Biochemist: This site on the multi-ubiquitin domain-containing protein from Actinomycetes mixes lysines, acidic groups and glutamines with a tyrosine and a few aliphatic side chains. How does a binder cover the greasy parts while giving the polar groups partners as good as water?

The target sequence is: MTVAEQAHPHPENAPNRQKPHDVTIVVNNADVTLPKGKYTGLQIKQAAIDQGVKDIAPNFVLSVQHGNHYQVIGDADLIEIHQGLDFLAVTGDDNS

The starting minibinder, 69 residues long, is: NNLSEAFLLKLKKEMVEKIRKVVKESGGKNPFLTSFAEVAEASPEIFSLEDLEDFFEWAKRVVAKLKAQ

The predicted pose of the binder on its target:
Amino acid sequence: MTVAEQAHPHPENAPNRQKPHDVTIVVNNADVTLPKGKYTGLQIKQAAIDQGVKDIAPNFVLSVQHGNHYQVIGDADLIEIHQGLDFLAVTGDDNS
Amino acid sequence: NNLSEAFLLKLKKEMVEKIRKVVKESGGKNPFLTSFAEVAEASPEIFSLEDLEDFFEWAKRVVAKLKAQ
């Protein structure tokens, strides 16, 4: 990766920037920006909290939308983050 | 293709060490950075080298903002 990045050929109108591959995901209807890659469910919630998303806490239950349903993501579960993923984090603290 | 995998893992571990150092500069004030560094130290092989490099650059930006406050 060090030398393997090999001065990637640039689109003709792009400035000479070397931004990381940041993506935008949605958490509780708010945009959260982070580098693409693998993160735990807790890390996704923490990134949202750190970026000022409201109505979220580390102990909320995180889910990601797949078509017409949501898949629950546990705190230690790894998920690959890419552009446009849509998450909900809601309280699961009802002692049931 | 074990030789290629071992070399790649070495590069990943080197990048994780860079991440660990920059995250330490946050002084523990950013739980997202700290948590990522812990997972990457424990299991560097699960990340691509590109993703580790992207996170390193992100972490530098976050830490620079923290130091500028």

Structural biologist: It uses two helices and the loop between them. Its second helix lies against the target helix bearing Gln43 and Gln46, the loop meets target Lys38, and its third helix brings acidic residues to target Lys36. Both helices place phenylalanine against target Tyr39. All the structures and binding effects we discuss are inferred by computation, not measured.

Biochemist: Then let's compare each substitution with the best design so far, the parent. The first trial is E50R, in the binder's third helix. What happens?

Structural biologist: The predicted effect is strongly negative, so the starting design remains the parent. Binder Glu50 forms a salt bridge with target Lys36 and a hydrogen bond with target His21. With arginine, the binder cannot be placed reliably on the target. A long, positively charged side chain may be hard to accommodate beside that lysine, though this trial cannot separate the arrival of arginine from the loss of glutamate.

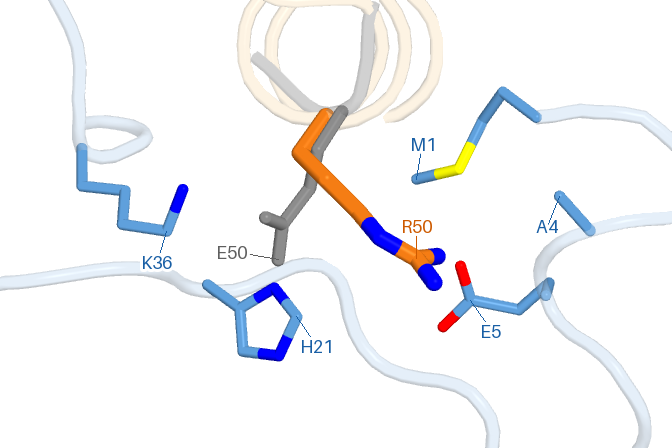
E50R laid onto the parent's pose, with the old side chain in gray, the new one in orange and target residues, including His21 and Lys36, in blue. Dashes in these pictures mark polar contacts in a single prediction; the text follows the consensus of the predictions, so the two can differ.

Biochemist: What about P31A, at the start of the second helix?

Structural biologist: That has a positive predicted effect, and Ala31 is carried forward. Proline and alanine both rest against target Gln46, so the contacts don't explain the gain. Proline's ring restricts the backbone and leaves it without an amide hydrogen, and removing the ring may let this end of the helix settle more comfortably.

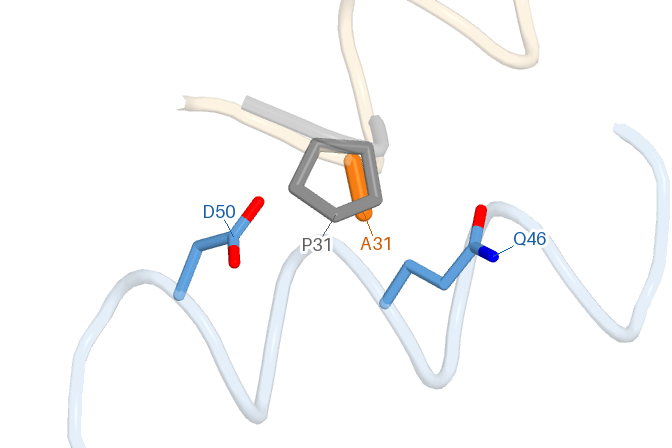
P31A beside target Gln46 and Asp50.

Biochemist: And lengthening that side chain with A31M?

Structural biologist: The predicted effect is neutral, and the parent keeps alanine. Methionine preserves the contact with target Gln46, reaches target Ile49 and adds a backbone hydrogen bond to target Asp50. Perhaps the cost of ordering a flexible side chain offsets these additions. More contacts need not make a better design.

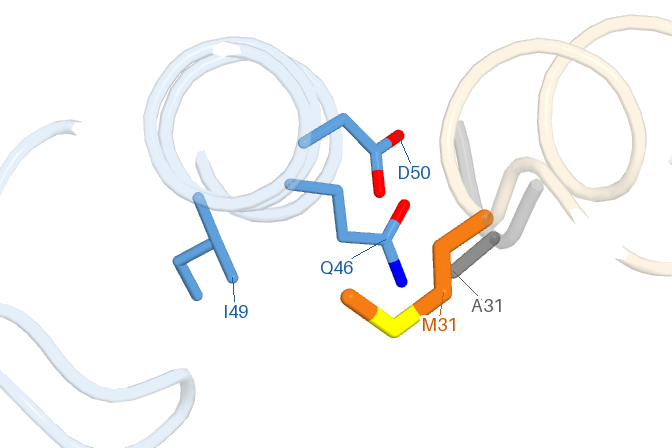
A31M with target Gln46, Ile49 and Asp50.

Biochemist: One turn along the helix, S35T adds just a methyl group. Does it matter?

Structural biologist: It does: the predicted effect is negative, so serine stays. Binder Ser35 fits against target Gln43 and makes both a backbone and a side-chain hydrogen bond with it. Threonine still touches Gln43 but loses those bonds, bonding to target Gln46 instead. Elsewhere, binder Asp51 loses its contact with target Gly37. I infer that a branch so near the backbone disturbs a close polar fit.

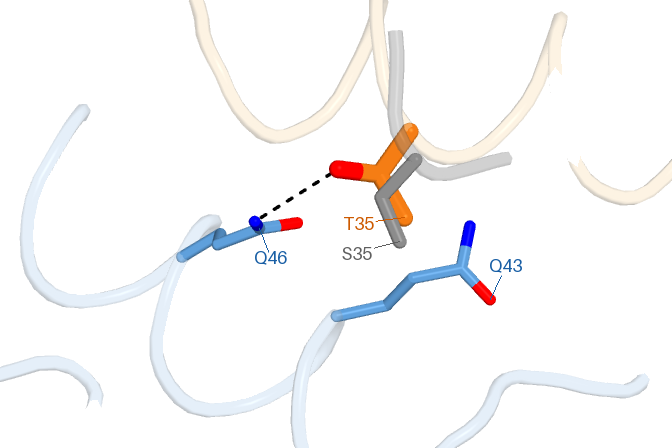
S35T with target Gln43 and Gln46.

Biochemist: S35Y also keeps a hydroxyl, this time on a ring. How does it fare?

Structural biologist: Its predicted effect is negative by a wide margin, and it is dropped. Where serine gives a close fit to target Gln43, tyrosine gives no dependable bound arrangement. Its hydroxyl lies much farther from the backbone, and the ring needs space. Together with threonine, this suggests that the position has room only for something small.

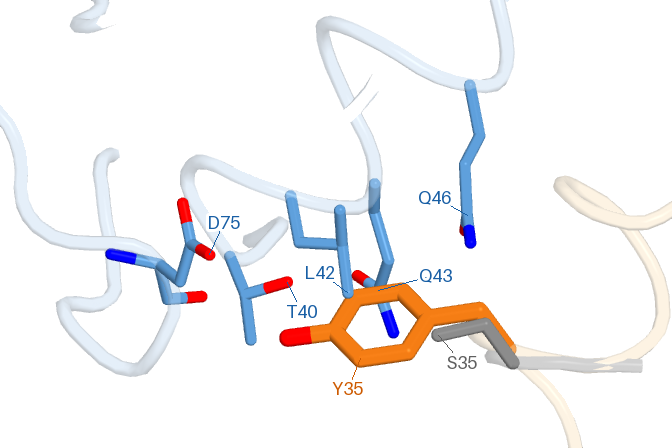
S35Y overlaid on the parent's pose, among target Thr40, Leu42, Gln43, Gln46 and Asp75.

Biochemist: In the third helix, F55W exchanges one aromatic residue for another. What is the result?

Structural biologist: A large negative predicted effect, which leaves the parent unchanged. Binder Phe55 lies against target Tyr39, whereas the tryptophan complex is too uncertain to read contacts from. The larger indole probably doesn't fit the space that the phenyl ring occupies.

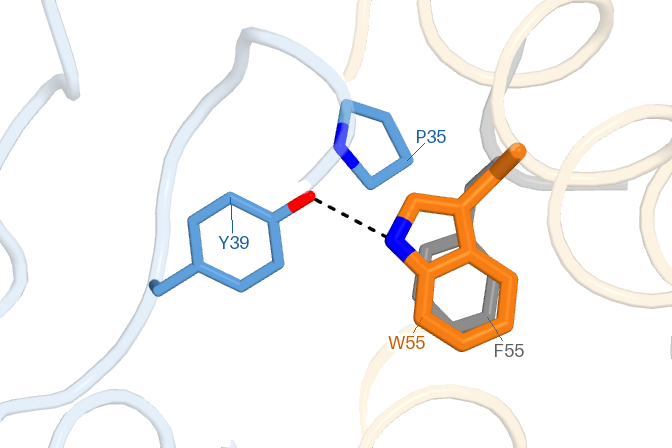
F55W near target Pro35 and Tyr39.

Biochemist: What does F47A do in the loop between the two helices?

Structural biologist: The predicted effect is sharply negative, and phenylalanine is retained. Binder Phe47 leans on target Lys38, a reasonable pairing because lysine has a long hydrocarbon stem beneath its charge. With alanine, no convincing complex emerges. A methyl group presumably covers too little of that stem, and the ring may also help hold the loop in shape.

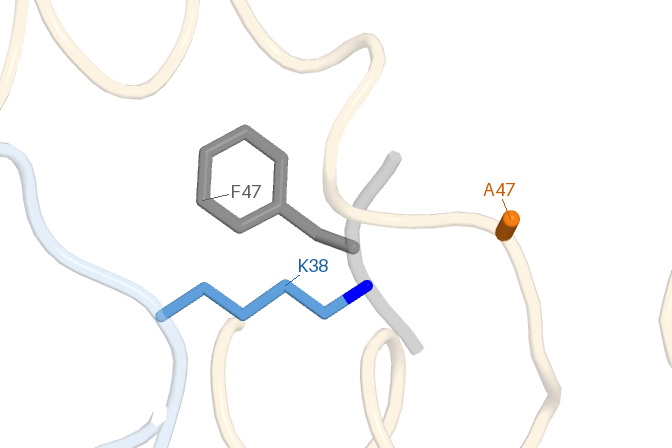
F47A laid onto the parent's pose beside target Lys38.

Biochemist: Back at binder position 55, how does F55D compare with the parent?

Structural biologist: It is set aside, with a strongly negative predicted effect. The ring that meets target Tyr39 is gone, and the binder's placement becomes unreliable. Aspartate offers little nonpolar surface, and its charge is costly to remove from water. With tryptophan also disfavored, this position seems to depend on both hydrophobicity and shape.

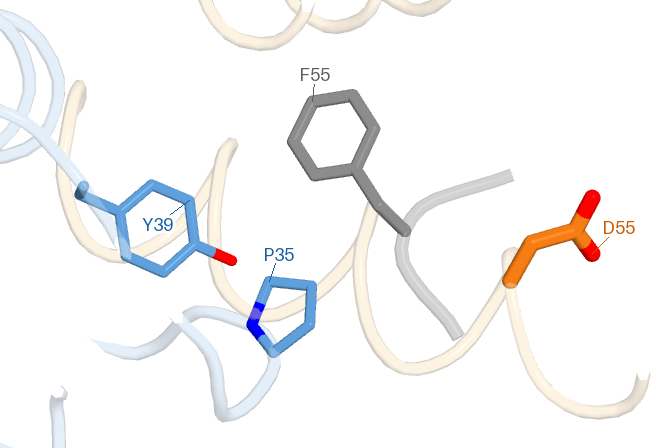
F55D superimposed on the parent's pose, with target Pro35 and Tyr39.

Biochemist: V39T puts a hydroxyl into the binder's second helix. What follows?

Structural biologist: The predicted effect is positive, so Thr39 joins Ala31 in the parent. Binder Val39 only grazes target Thr40 and Gln43, while threonine makes a hydrogen bond to Gln43. The two side chains have nearly the same shape, so the likely benefit is a partner for the target's amide with no extra bulk.

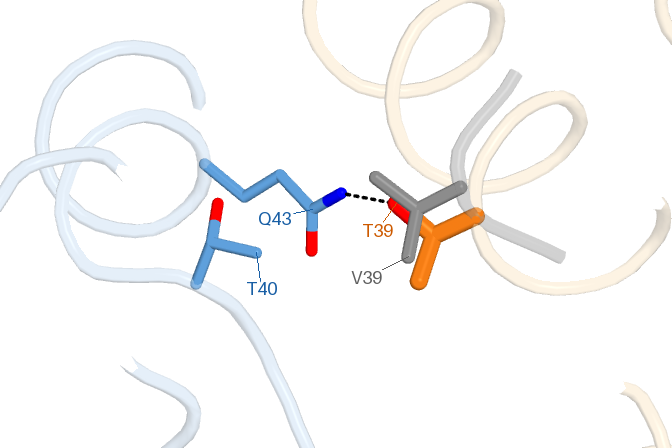
V39T with target Thr40 and Gln43.

Biochemist: F32Y adds a hydroxyl to the same helix. How does that trial go?

Structural biologist: Here the predicted effect is large and negative, and Phe32 stays. In the starting design, this binder ring nestles among target Leu34, Tyr39, Gln43, Gln46 and Ala47. The tyrosine variant has no trustworthy position on the target. My inference is that such an enclosed spot lacks either room for the hydroxyl or a suitably placed partner for it.

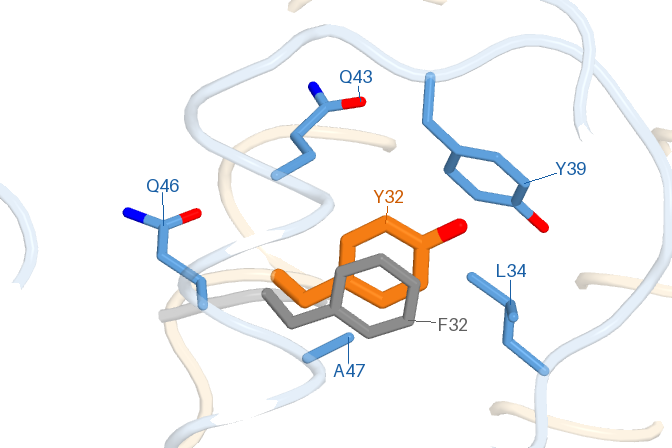
F32Y overlaid on the parent's pose, among target Leu34, Tyr39, Gln43, Gln46 and Ala47.

Biochemist: What about a polar side chain at the start of that helix, with A31Q?

Structural biologist: There is essentially no predicted effect, so alanine remains. Glutamine touches target Gln46 just as alanine does, while binder Glu50 loses its packing against target His21. Alanine, methionine and glutamine all fare similarly here, which fits the idea that the earlier gain comes from removing proline.

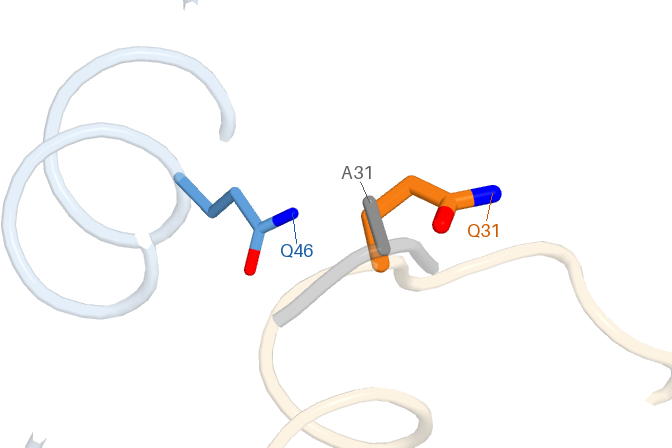
A31Q beside target Gln46.

Biochemist: W58L takes a large ring out of the third helix. What does the prediction say?

Structural biologist: The predicted effect is about neutral, and the parent keeps tryptophan. Binder Trp58 spreads over target Asp22, Thr33, Leu34 and Pro35, of which leucine reaches only Pro35. However, the binder shifts, bringing its Phe36 against target Gln43 and its Ile46 against target Leu78. Those contacts may compensate. A broad footprint evidently need not make a residue indispensable.

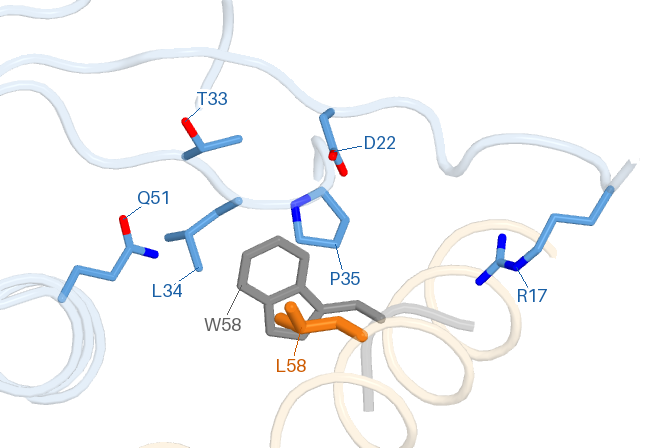
W58L with target Arg17, Asp22, Thr33, Leu34, Pro35 and Gln51.

Biochemist: And E50L, replacing an acid in that helix with a hydrophobic residue?

Structural biologist: That gives a heavily negative predicted effect and is not kept. In this parent, Glu50 rests on target His21 and pairs with the charge of target Lys36. Leucine leaves the bound arrangement unresolved. A bulky, branched hydrocarbon may be a poor neighbor for those polar groups, crowding them or screening them from water.

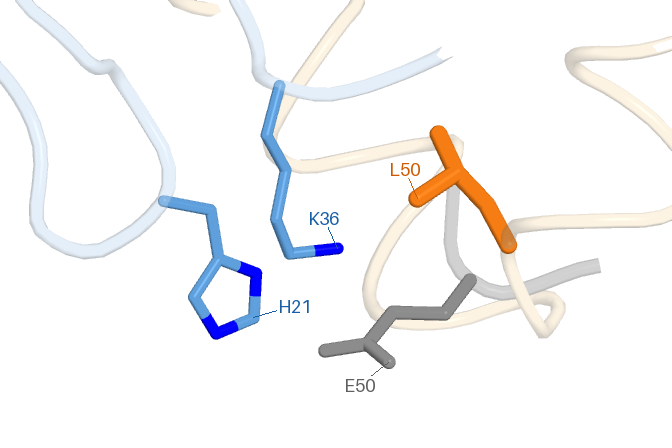
E50L laid onto the parent's pose, near target His21 and Lys36.

Biochemist: Returning to the loop, what comes of F47W?

Structural biologist: A negative predicted effect, so Phe47 stays. Tryptophan still lies against target Lys38 and adds a hydrogen bond to its backbone, but binder Ile46 loses its own backbone hydrogen bond to that lysine, and binder Ser35 loses its packing against target Gln43.

There are apparent gains too. Binder Asn30 touches target Asp50, binder Ala31 makes a backbone hydrogen bond to it, binder Ile46 meets target Leu78, and binder Asp51 is no longer close to the like charge of target Glu80. The larger ring seems to rearrange the interface at a net cost, though no single contact can be blamed.

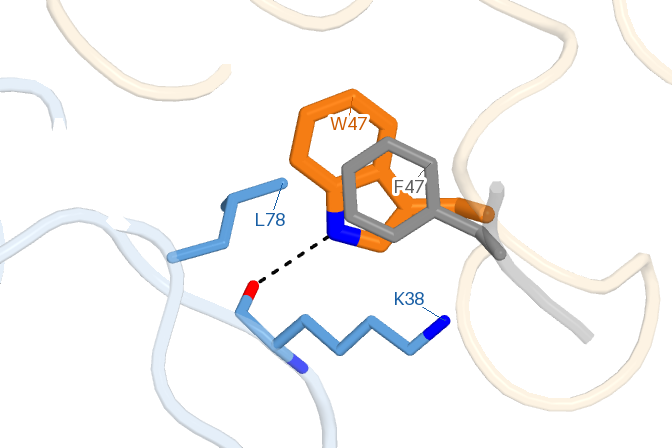
F47W with target Lys38 and Leu78.

Biochemist: What if binder position 50 is trimmed to a methyl group, with E50A?

Structural biologist: The predicted effect is neutral, and glutamate remains in the parent. Alanine gives up both the packing against target His21 and the salt bridge to target Lys36, making no consistent contact of its own. The bridge therefore looks dispensable, perhaps because binder Asp51 and Asp54 also pair with that lysine. Arginine and leucine probably suffer for what they introduce here.

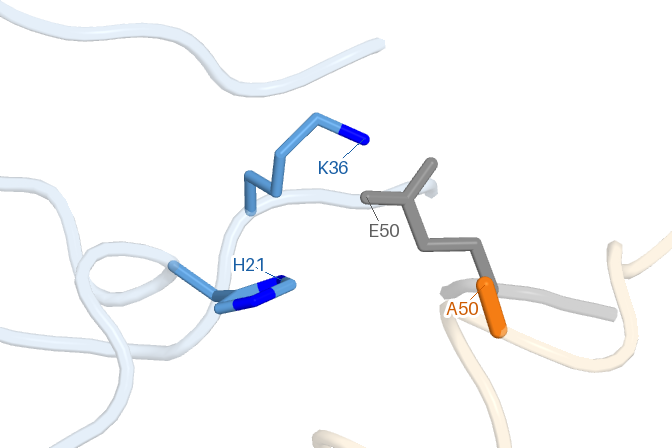
E50A with target His21 and Lys36.

Biochemist: N30S shortens a loop residue just before the second helix. How does it do?

Structural biologist: Its predicted effect is positive, and the variant becomes the parent. Asparagine and serine both form a hydrogen bond to target Asp50, so the contacts leave the difference unexplained. Serine may simply make that bond with less strain.

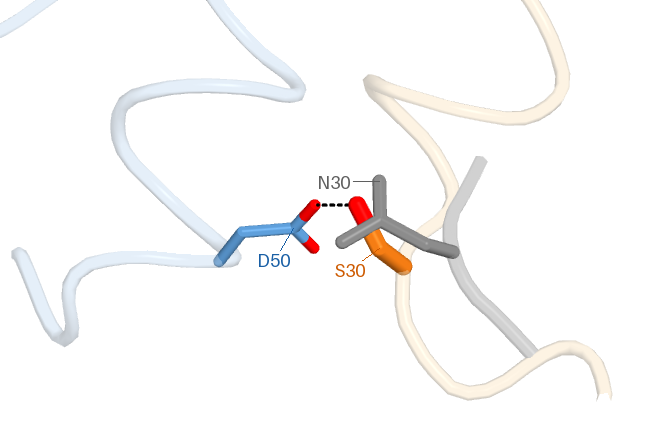
N30S beside target Asp50.

Biochemist: Which design comes out best overall?

Structural biologist: The one carrying N30S/P31A/V39T. Relative to the start, the combined predicted effect is strongly positive, and the interface is modelled with confidence.

Its sequence is: NNLSEAFLLKLKKEMVEKIRKVVKESGGKSAFLTSFAETAEASPEIFSLEDLEDFFEWAKRVVAKLKAQ

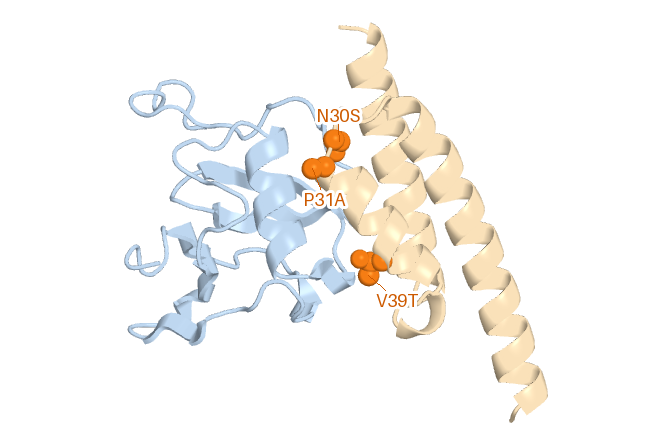
The whole final complex, with the target in pale blue, the binder in pale orange and the side chains changed by N30S/P31A/V39T as orange spheres.

Biochemist: So what does this target want from a binder?

Structural biologist: The predictions favor phenylalanine at binder positions 32, 47 and 55: Phe32 between target Tyr39 and the target helix, Phe47 against target Lys38, and Phe55 against target Tyr39. Around these rings they favor small hydroxyl residues, with binder Ser35 and Thr39 bonding to target Gln43, and binder Ser30 to target Asp50. Binder Asp51 and Asp54 pair with target Lys36, and binder Arg61 with target Asp22, although no trial tests those pairs.

There is latitude elsewhere in the binder. Position 31 accepts alanine, methionine or glutamine, position 58 tryptophan or leucine, and position 50 glutamate or alanine. The predictions argue against proline at 31, threonine or tyrosine at 35, arginine or leucine at 50, and replacing those three phenylalanines, even with the related aromatic residues tried here.